# Mutating a nanobody against an MmcQ/YjbR family DNA-binding protein

The target, an MmcQ/YjbR family DNA-binding protein: MTPAQARQLALGLPGAVEKPHHDLTSFRLPGVKGRIFATMTPDGAELRAFIKDDDARDAWIAREPGAVQPLYWGGKRCGVKVLLAHAKPAWVQPLLAQAWRDNGGPRADVATLG

The starting nanobody, numbered sequentially along its chain: QVQLQESGGGLVQPGGSLRLSCAASGFTVPDSHMSWVRQAPGEGREWVSFIPAIVGYVYYADSVKGRFTIARDNVKNTLYLLMDSLKSDDTAVYYCAKSEVIEGWPPVHYWGQGTQVTVSS

This is the structural model for those sequences.
Amino acid sequence: MTPAQARQLALGLPGAVEKPHHDLTSFRLPGVKGRIFATMTPDGAELRAFIKDDDARDAWIAREPGAVQPLYWGGKRCGVKVLLAHAKPAWVQPLLAQAWRDNGGPRADVATLG
Amino acid sequence: QVQLQESGGGLVQPGGSLRLSCAASGFTVPDSHMSWVRQAPGEGREWVSFIPAIVGYVYYADSVKGRFTIARDNVKNTLYLLMDSLKSDDTAVYYCAKSEVIEGWPPVHYWGQGTQVTVSS
Repeated sequence: MTPAQARQLALGLPGAVEKPHHDLTSFRLPGVKGRIFATMTPDGAELRAFIKDDDARDAWIAREPGAVQPLYWGGKRCGVKVLLAHAKPAWVQPLLAQAWRDNGGPRADVATLG
Repeated sequence: QVQLQESGGGLVQPGGSLRLSCAASGFTVPDSHMSWVRQAPGEGREWVSFIPAIVGYVYYADSVKGRFTIARDNVKNTLYLLMDSLKSDDTAVYYCAKSEVIEGWPPVHYWGQGTQVTVSS
């Protein structure tokens, strides 16, 4: 799938907004408690999703081992990397929805809807 | 061009059921990111349910999960919210929303006028 398709899926989630984060694109929720739920590398090769549950991360890696790899921060697993060249929208959408839910999506303020 | 018309609200007793409808024109419901949003008196707006443009994750707020169902009717170009086991906390104005993702811009949202749901004993 393309970086443009990944962006469409991420920003299609309720309340999601796009902001720069260092040299990455970030997908996040607005407001004081809004967190980044995903990022994308500048070359559009990798979509990185922050998923809290160890079992959920392992399940995604096992489901799509050619496209999904562990994501680390400070030596600790914090999510998964998605190699967009080997990814399909049909399973990337629920992967992003899980990251969105884990990072405040269900509690996001709807006031940012236009 | 894009228009959303909610209907089906009303007064209902606790434990009752309602079906909200959102008639859409100017776009195709199955090809769009669609949501139900509610606003209770004196409160902020809350996401109730979301259905993506593609086959994928359907979201329900924890407060309505298992009681509410979002559905599309492709023939009628209509979005539904089926509400069962209604509680007084479900009293709100319910809005249908369409979300559009535009390259280089924040997402654009289209709203209906809302329909009132009142749950009282």

Nothing here is measured in an experiment; all structures and effects on binding are computed predictions.

## Isoleucine 54 to threonine, glycine 56 to tyrosine

The predicted effect of these CDR2 mutations is weaker binding than the starting design, our first baseline. Binder Ile54 rests against target Leu9, Pro89 and Gln93, while binder Gly56 grazes that glutamine. The variant cannot be placed reliably on the target, and either mutation could be responsible.

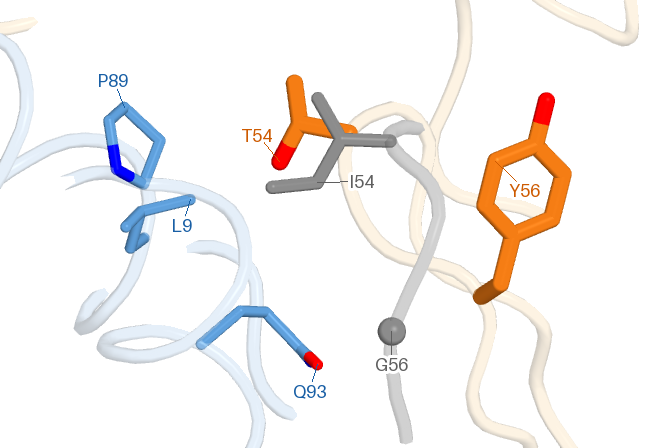
Isoleucine 54 to threonine and glycine 56 to tyrosine, overlaid on the baseline pose, with old side chains gray, new ones orange, and target Leu9, Pro89 and Gln93 blue. In every panel, a dashed line is a polar contact in that particular model; some don't hold up in repeat predictions, and the text doesn't count them.

## Glycine 104 to asparagine, valine 108 to glutamate

Swapping in this CDR3 pair is expected to leave a weaker binder. Binder Gly104 only brushes target Arg7, and binder Val108 has no lasting contact. With no dependable pose for the variant, the contacts offer no explanation.

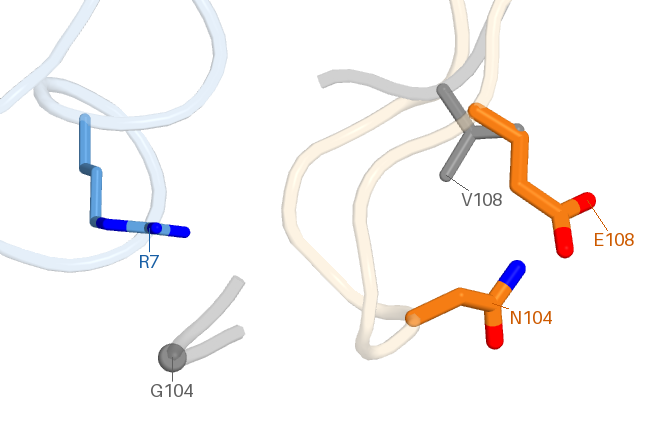
Glycine 104 to asparagine and valine 108 to glutamate, overlaid on the baseline pose with target Arg7.

## Phenylalanine 50 to leucine, isoleucine 54 to glutamine

This trial is a predicted regression from the baseline. In CDR2, Phe50 covers target Gly12, Leu13 and Pro14, and Ile54 meets target Leu9, Pro89 and Gln93. Both mutations reduce nonpolar surface, which may loosen the fit, though the new contacts are uncertain.

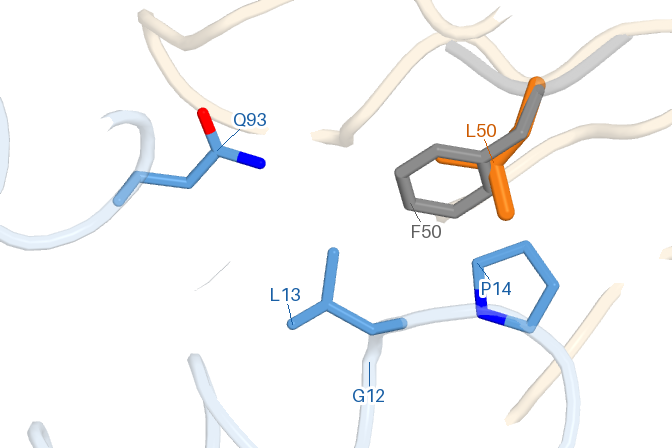
Phenylalanine 50 to leucine, overlaid on the baseline pose with target Gly12, Leu13, Pro14 and Gln93.

## Glutamate 103 to glutamine, glycine 104 to aspartate

Modelled binding by this variant trails the baseline. Both original CDR3 residues lie at the fringe of target Arg7. The mutations shift a negative charge along the loop and remove a flexible glycine, but no clear pose emerges to show which matters.

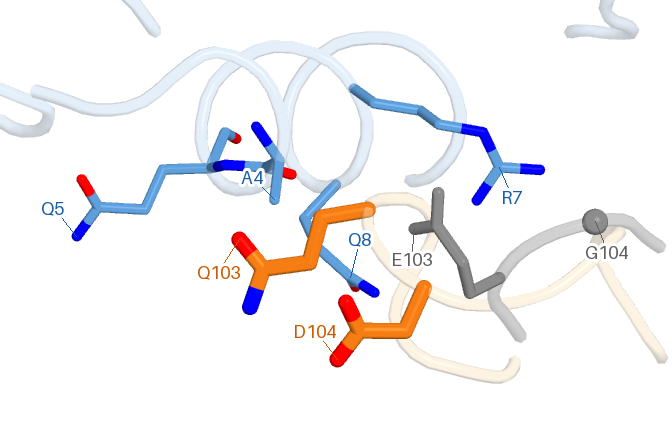
Glutamate 103 to glutamine and glycine 104 to aspartate, overlaid on the baseline pose with target Ala4, Gln5, Arg7 and Gln8.

## Phenylalanine 50 to serine

The expected effect of this mutation is that binding gets weaker. The variant has no reliable placement, but small, polar serine probably cannot replace the ring that lies over target Gly12, Leu13 and Pro14. A single mutation lets us assign the loss to binder position 50.

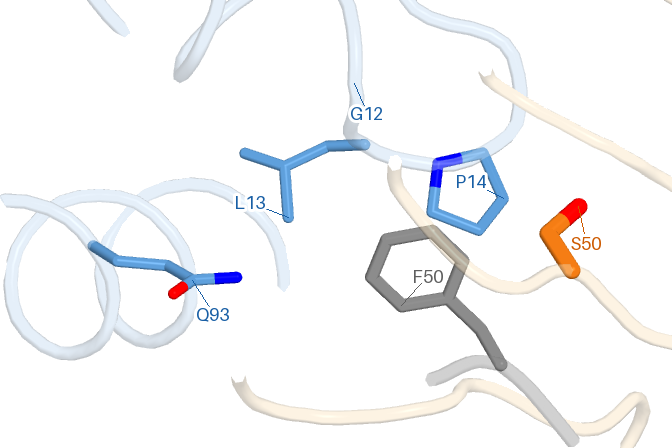
Phenylalanine 50 to serine, with target Gly12, Leu13, Pro14 and Gln93.

## Glutamate 103 to histidine

Putting histidine here is predicted to leave a weaker binder. Binder Glu103 hardly touches target Arg7, and where the histidine would sit is unresolved. Opposite charges attract even without close contact, so losing the acid may be the cost.

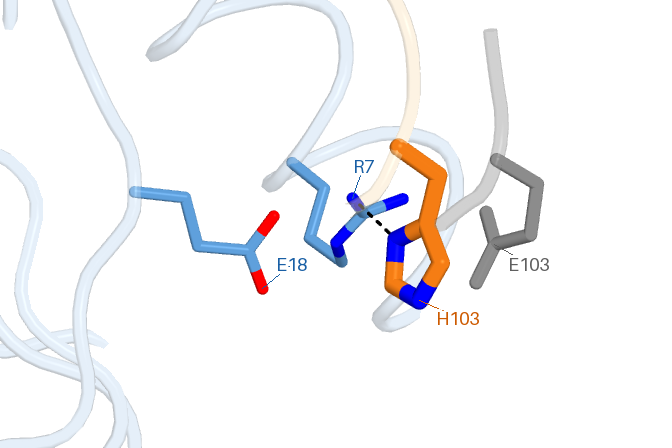
Glutamate 103 to histidine, with target Arg7 and Glu18.

## Tyrosine 59 to glutamine, glycine 104 to glutamate

This pair registers as a computed step down from the baseline. Tyr59 in CDR2 leans on target Trp100 and Pro106, while binder Gly104 skims target Arg7. Lost aromatic packing or a less flexible loop could contribute, but the variant's arrangement is too uncertain to tell.

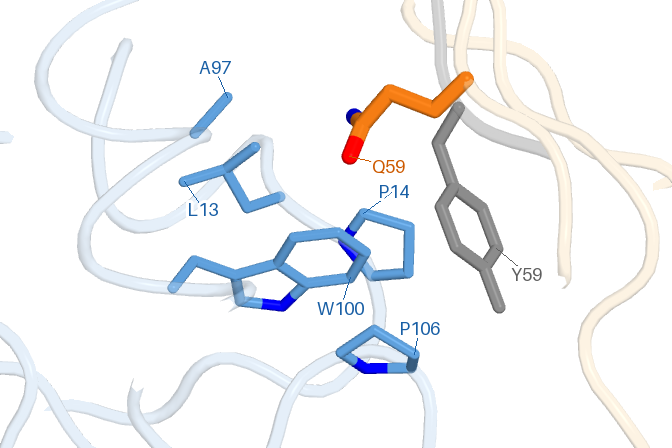
Tyrosine 59 to glutamine, overlaid on the baseline pose with target Ala97, Trp100 and Pro106.

## Isoleucine 102 to glycine

Predicted binding by this variant falls short of the baseline, which is still the starting design. Binder Ile102 hydrogen-bonds to target Arg7 through its backbone. Glycine could make that bond too, yet no convincing pose results, perhaps because the loop becomes too mobile.

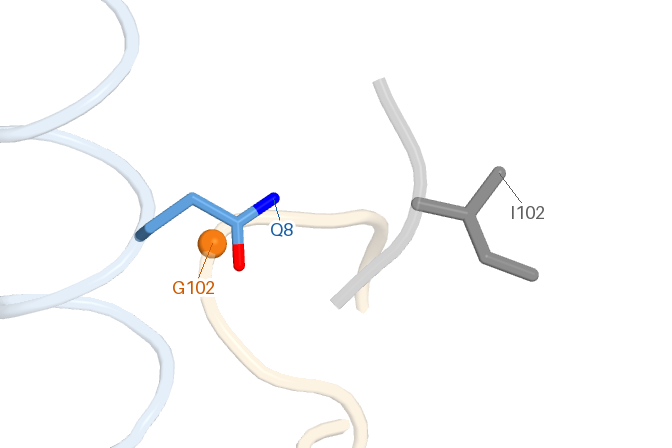
Isoleucine 102 to glycine, overlaid on the baseline pose with target Gln8.

## Serine 99 to arginine, histidine 109 to aspartate

The predicted effect of these CDR3 mutations is much stronger binding. Binder Ser99 has no steady partner, whereas arginine hydrogen-bonds to the backbone of target Leu11, Leu13 and Ala16 and lies against target Gly12 and Gly15. Its long side chain ends in several hydrogen-bond donors, well suited to the carbonyls exposed where a helix gives way to a loop.

Binder position 109 trades packing against target Leu113 for a glancing contact with target Gly114. The contacts point toward the arginine, but this trial does not separate the two. Both enter the new baseline.

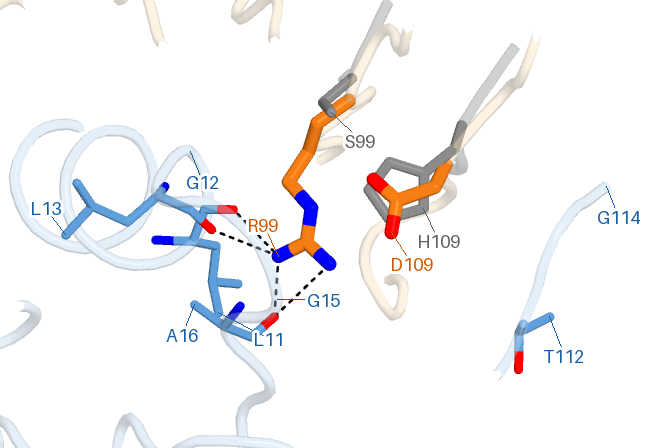
Serine 99 to arginine and histidine 109 to aspartate, with target Leu11, Gly12, Leu13, Gly15, Ala16 and Gly114.

## Tyrosine 59 to arginine

Swapping in this arginine is expected to weaken binding. The binder's tyrosine meets target Trp100 and Pro106; its replacement lies against target Ala97 and close to target Arg101, where like charges probably repel. Binder Val55 gains contact with target Pro89, but binder Arg45 loses target Val110.

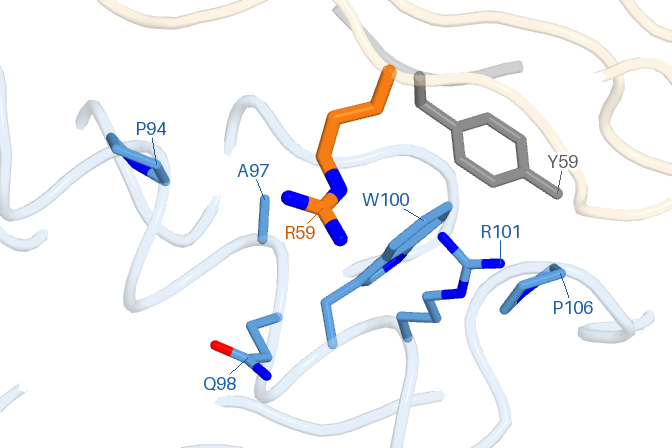
Tyrosine 59 to arginine, with target Ala97, Trp100, Arg101 and Pro106.

## Arginine 99 to leucine

This trial is a large predicted regression. Leucine's side chain cannot donate the hydrogen bonds that binder Arg99 makes to target Leu11, Leu13 and Ala16, and the variant lacks a trustworthy pose. Because binder Asp109 stays, the comparison isolates the arginine's importance.

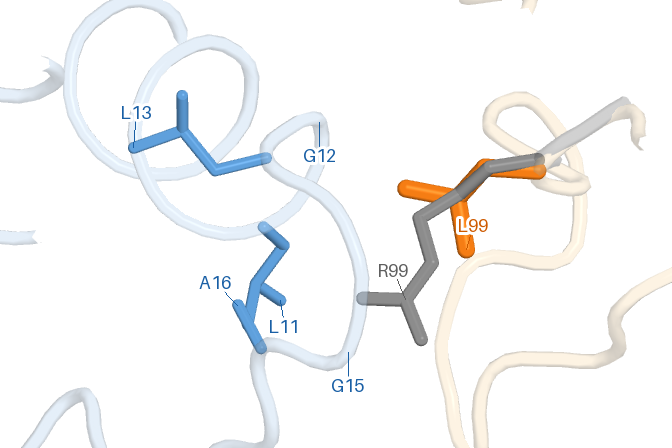
Arginine 99 to leucine, overlaid on the baseline pose with target Leu11, Leu13 and Ala16.

## Phenylalanine 50 to methionine, valine 101 to serine

Computed binding by this variant lags far behind the baseline. Binder Phe50 covers target Gly12 through Pro14, while binder Val101 nestles against target Gln8 and Leu11 and bonds to that glutamine through its own backbone. Both patches may lose packing, though the new contacts cannot be established.

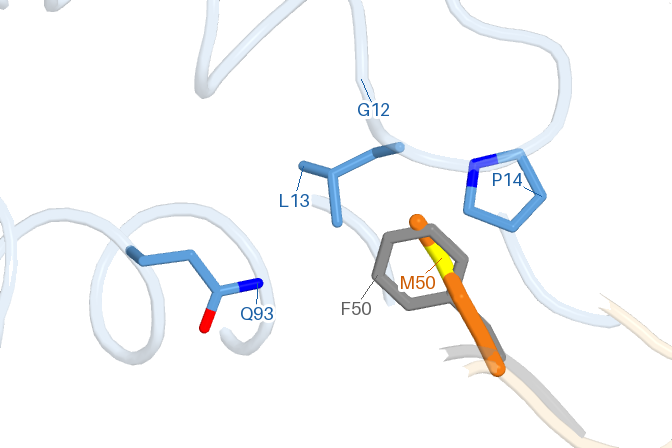
Phenylalanine 50 to methionine, overlaid on the baseline pose with target Gly12, Leu13, Pro14 and Gln93.

## Valine 101 to tyrosine

The modelled effect of this mutation is much weaker binding. Tyrosine still touches target Gln8 and Leu11, but exchanges valine's backbone bond to Gln8 for a hydrogen bond to target Arg7. That arginine loses its bonds to the backbone of binder Ile102 and Trp105, along with the salt bridge it has in the baseline with binder Glu103.

The larger ring seems to displace the loop. New links from binder Glu46 and Trp47 to target Arg107 and Pro106, respectively, do not compensate.

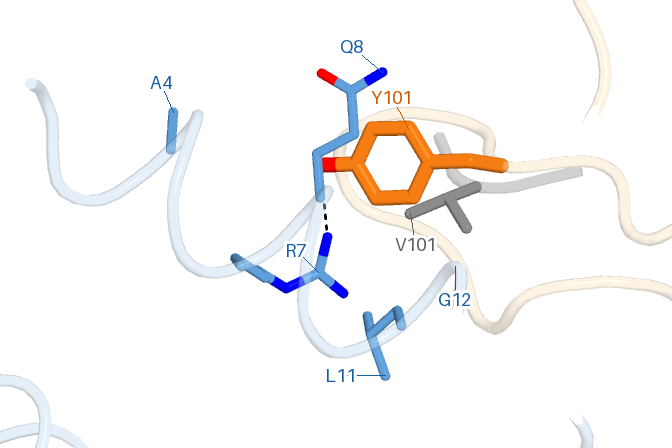
Valine 101 to tyrosine, with target Arg7, Gln8 and Leu11.

## Tryptophan 105 to arginine

Bringing in this arginine is predicted to make a stronger binder. The old and new CDR3 residues both hydrogen-bond to target Arg7 through their backbone, so the contacts do not explain the gain. The mutation joins the baseline.

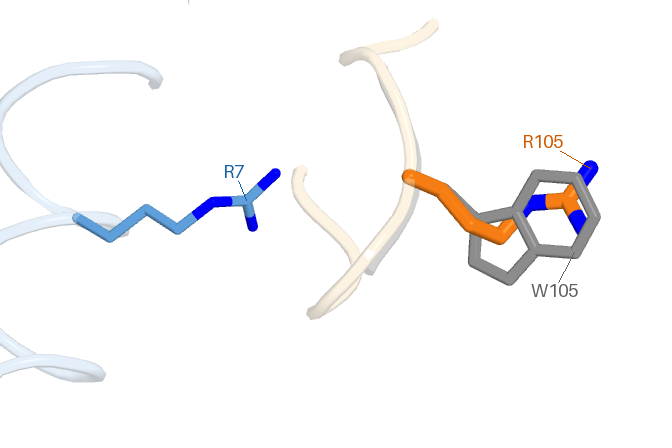
Tryptophan 105 to arginine, with target Arg7.

## Phenylalanine 50 to asparagine

This mutation marks a steep computed drop from the baseline. Asparagine keeps the contact with target Pro14 but gives up target Gly12 and Leu13. Binder Arg99 also loses its bond to target Leu13 and its packing against target Gly12 and Gly15, although binder His33 gains a bond to the backbone of target Gln8. The phenyl ring may therefore help seat the arginine.

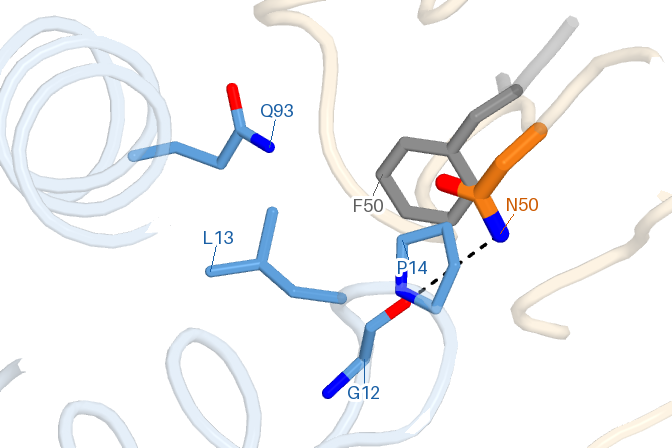
Phenylalanine 50 to asparagine, with target Gly12, Leu13, Pro14 and Gln93.

## Valine 101 to isoleucine, arginine 105 to glutamate

Predicted binding by this variant resembles the baseline. Isoleucine preserves valine's contacts with target Gln8 and Leu11, and glutamate keeps the backbone bond to target Arg7, while binder Trp111 loses touch with target Val110. Unless the mutations offset each other, binder position 105 does not need a positive charge. Neither is carried forward.

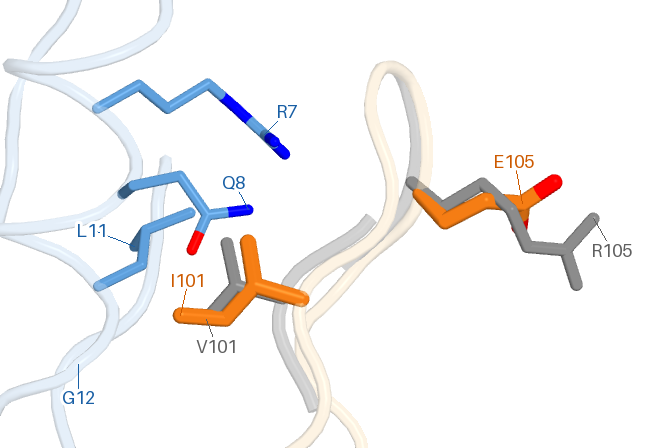
Valine 101 to isoleucine and arginine 105 to glutamate, with target Arg7, Gln8, Leu11 and Gly12.

## Proline 107 to tryptophan

The expected effect of this CDR3 mutation is far weaker binding. Tryptophan retains proline's contact with target Leu11 and adds target Val17 and Glu18, while binder Glu103 reaches target Ala4. However, binder Arg99 loses its hold on target Gly12, Leu13 and Gly15. The added surface apparently matters less than the interactions it disturbs.

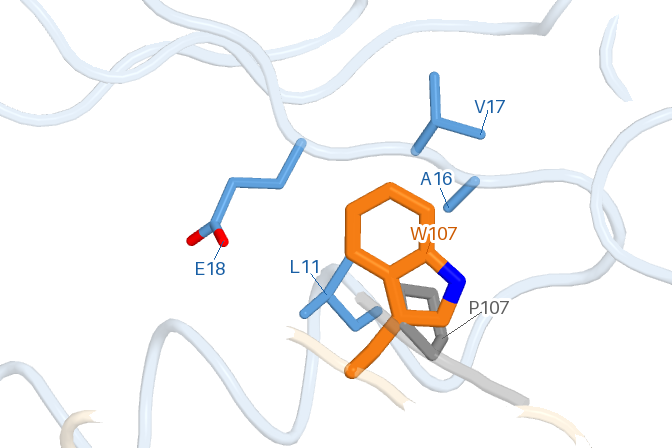
Proline 107 to tryptophan, with target Leu11, Ala16, Val17 and Glu18.

## Valine 58 to threonine, valine 108 to tyrosine

Swapping in this pair is predicted to strengthen binding. Neither binder valine has a persistent target contact, nor does the new threonine, but the tyrosine reaches target Gly114. Binder Tyr57, next to the threonine, also gains packing against target Ala90 and Gln93. Either mutation could supply the benefit, and both are kept.

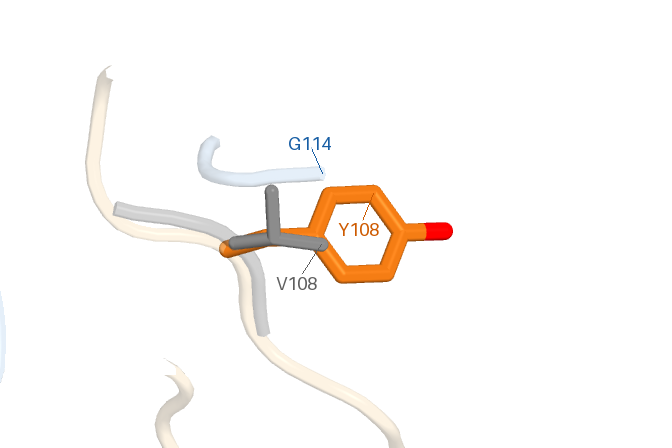
Valine 108 to tyrosine, with target Gly114.

## The mutations carried forward

The best design in the series: QVQLQESGGGLVQPGGSLRLSCAASGFTVPDSHMSWVRQAPGEGREWVSFIPAIVGYTYYADSVKGRFTIARDNVKNTLYLLMDSLKSDDTAVYYCAKREVIEGRPPYDYWGQGTQVTVSS

It combines valine 58 to threonine, serine 99 to arginine, tryptophan 105 to arginine, valine 108 to tyrosine and histidine 109 to aspartate. Its predicted binding is far stronger than that of the starting design, and its interface is modelled with confidence.

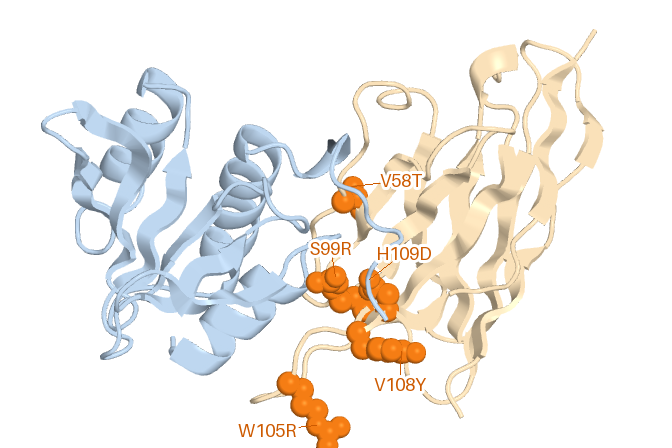
The whole final complex, with the target pale blue, the binder pale orange and side chains that differ from the start as orange spheres.

## What this target wants from a binder

The predictions favor a binder anchored on target Leu11 through Ala16. Arginine at binder position 99 supplies hydrogen bonds to that backbone, and phenylalanine at 50 covers it with a broad nonpolar face. In CDR3, they favor a modest branched side chain at 101, isoleucine over glycine at 102, glutamate at 103 opposite target Arg7, and compact proline at 107. Binder position 105 bonds through its backbone and appears to accept either charge.

Around this core, the preferred design keeps binder Ile54, Tyr57 and Tyr59 along the target helix spanning Pro89 to Ala97, with binder Tyr108, Asp109 and Trp111 against the target's tail. The evidence for binder Thr58, Tyr108 and Asp109, and for keeping Ile54 and Gly104, comes only from paired mutations.

The predictions argue against removing the ring at binder position 50, losing the hydrogen-bond donors at 99, or placing a positive charge at 59 near target Arg101. They also disfavor bulky aromatics at binder positions 101 and 107, where new contacts come at the expense of the existing CDR3 hydrogen bonds.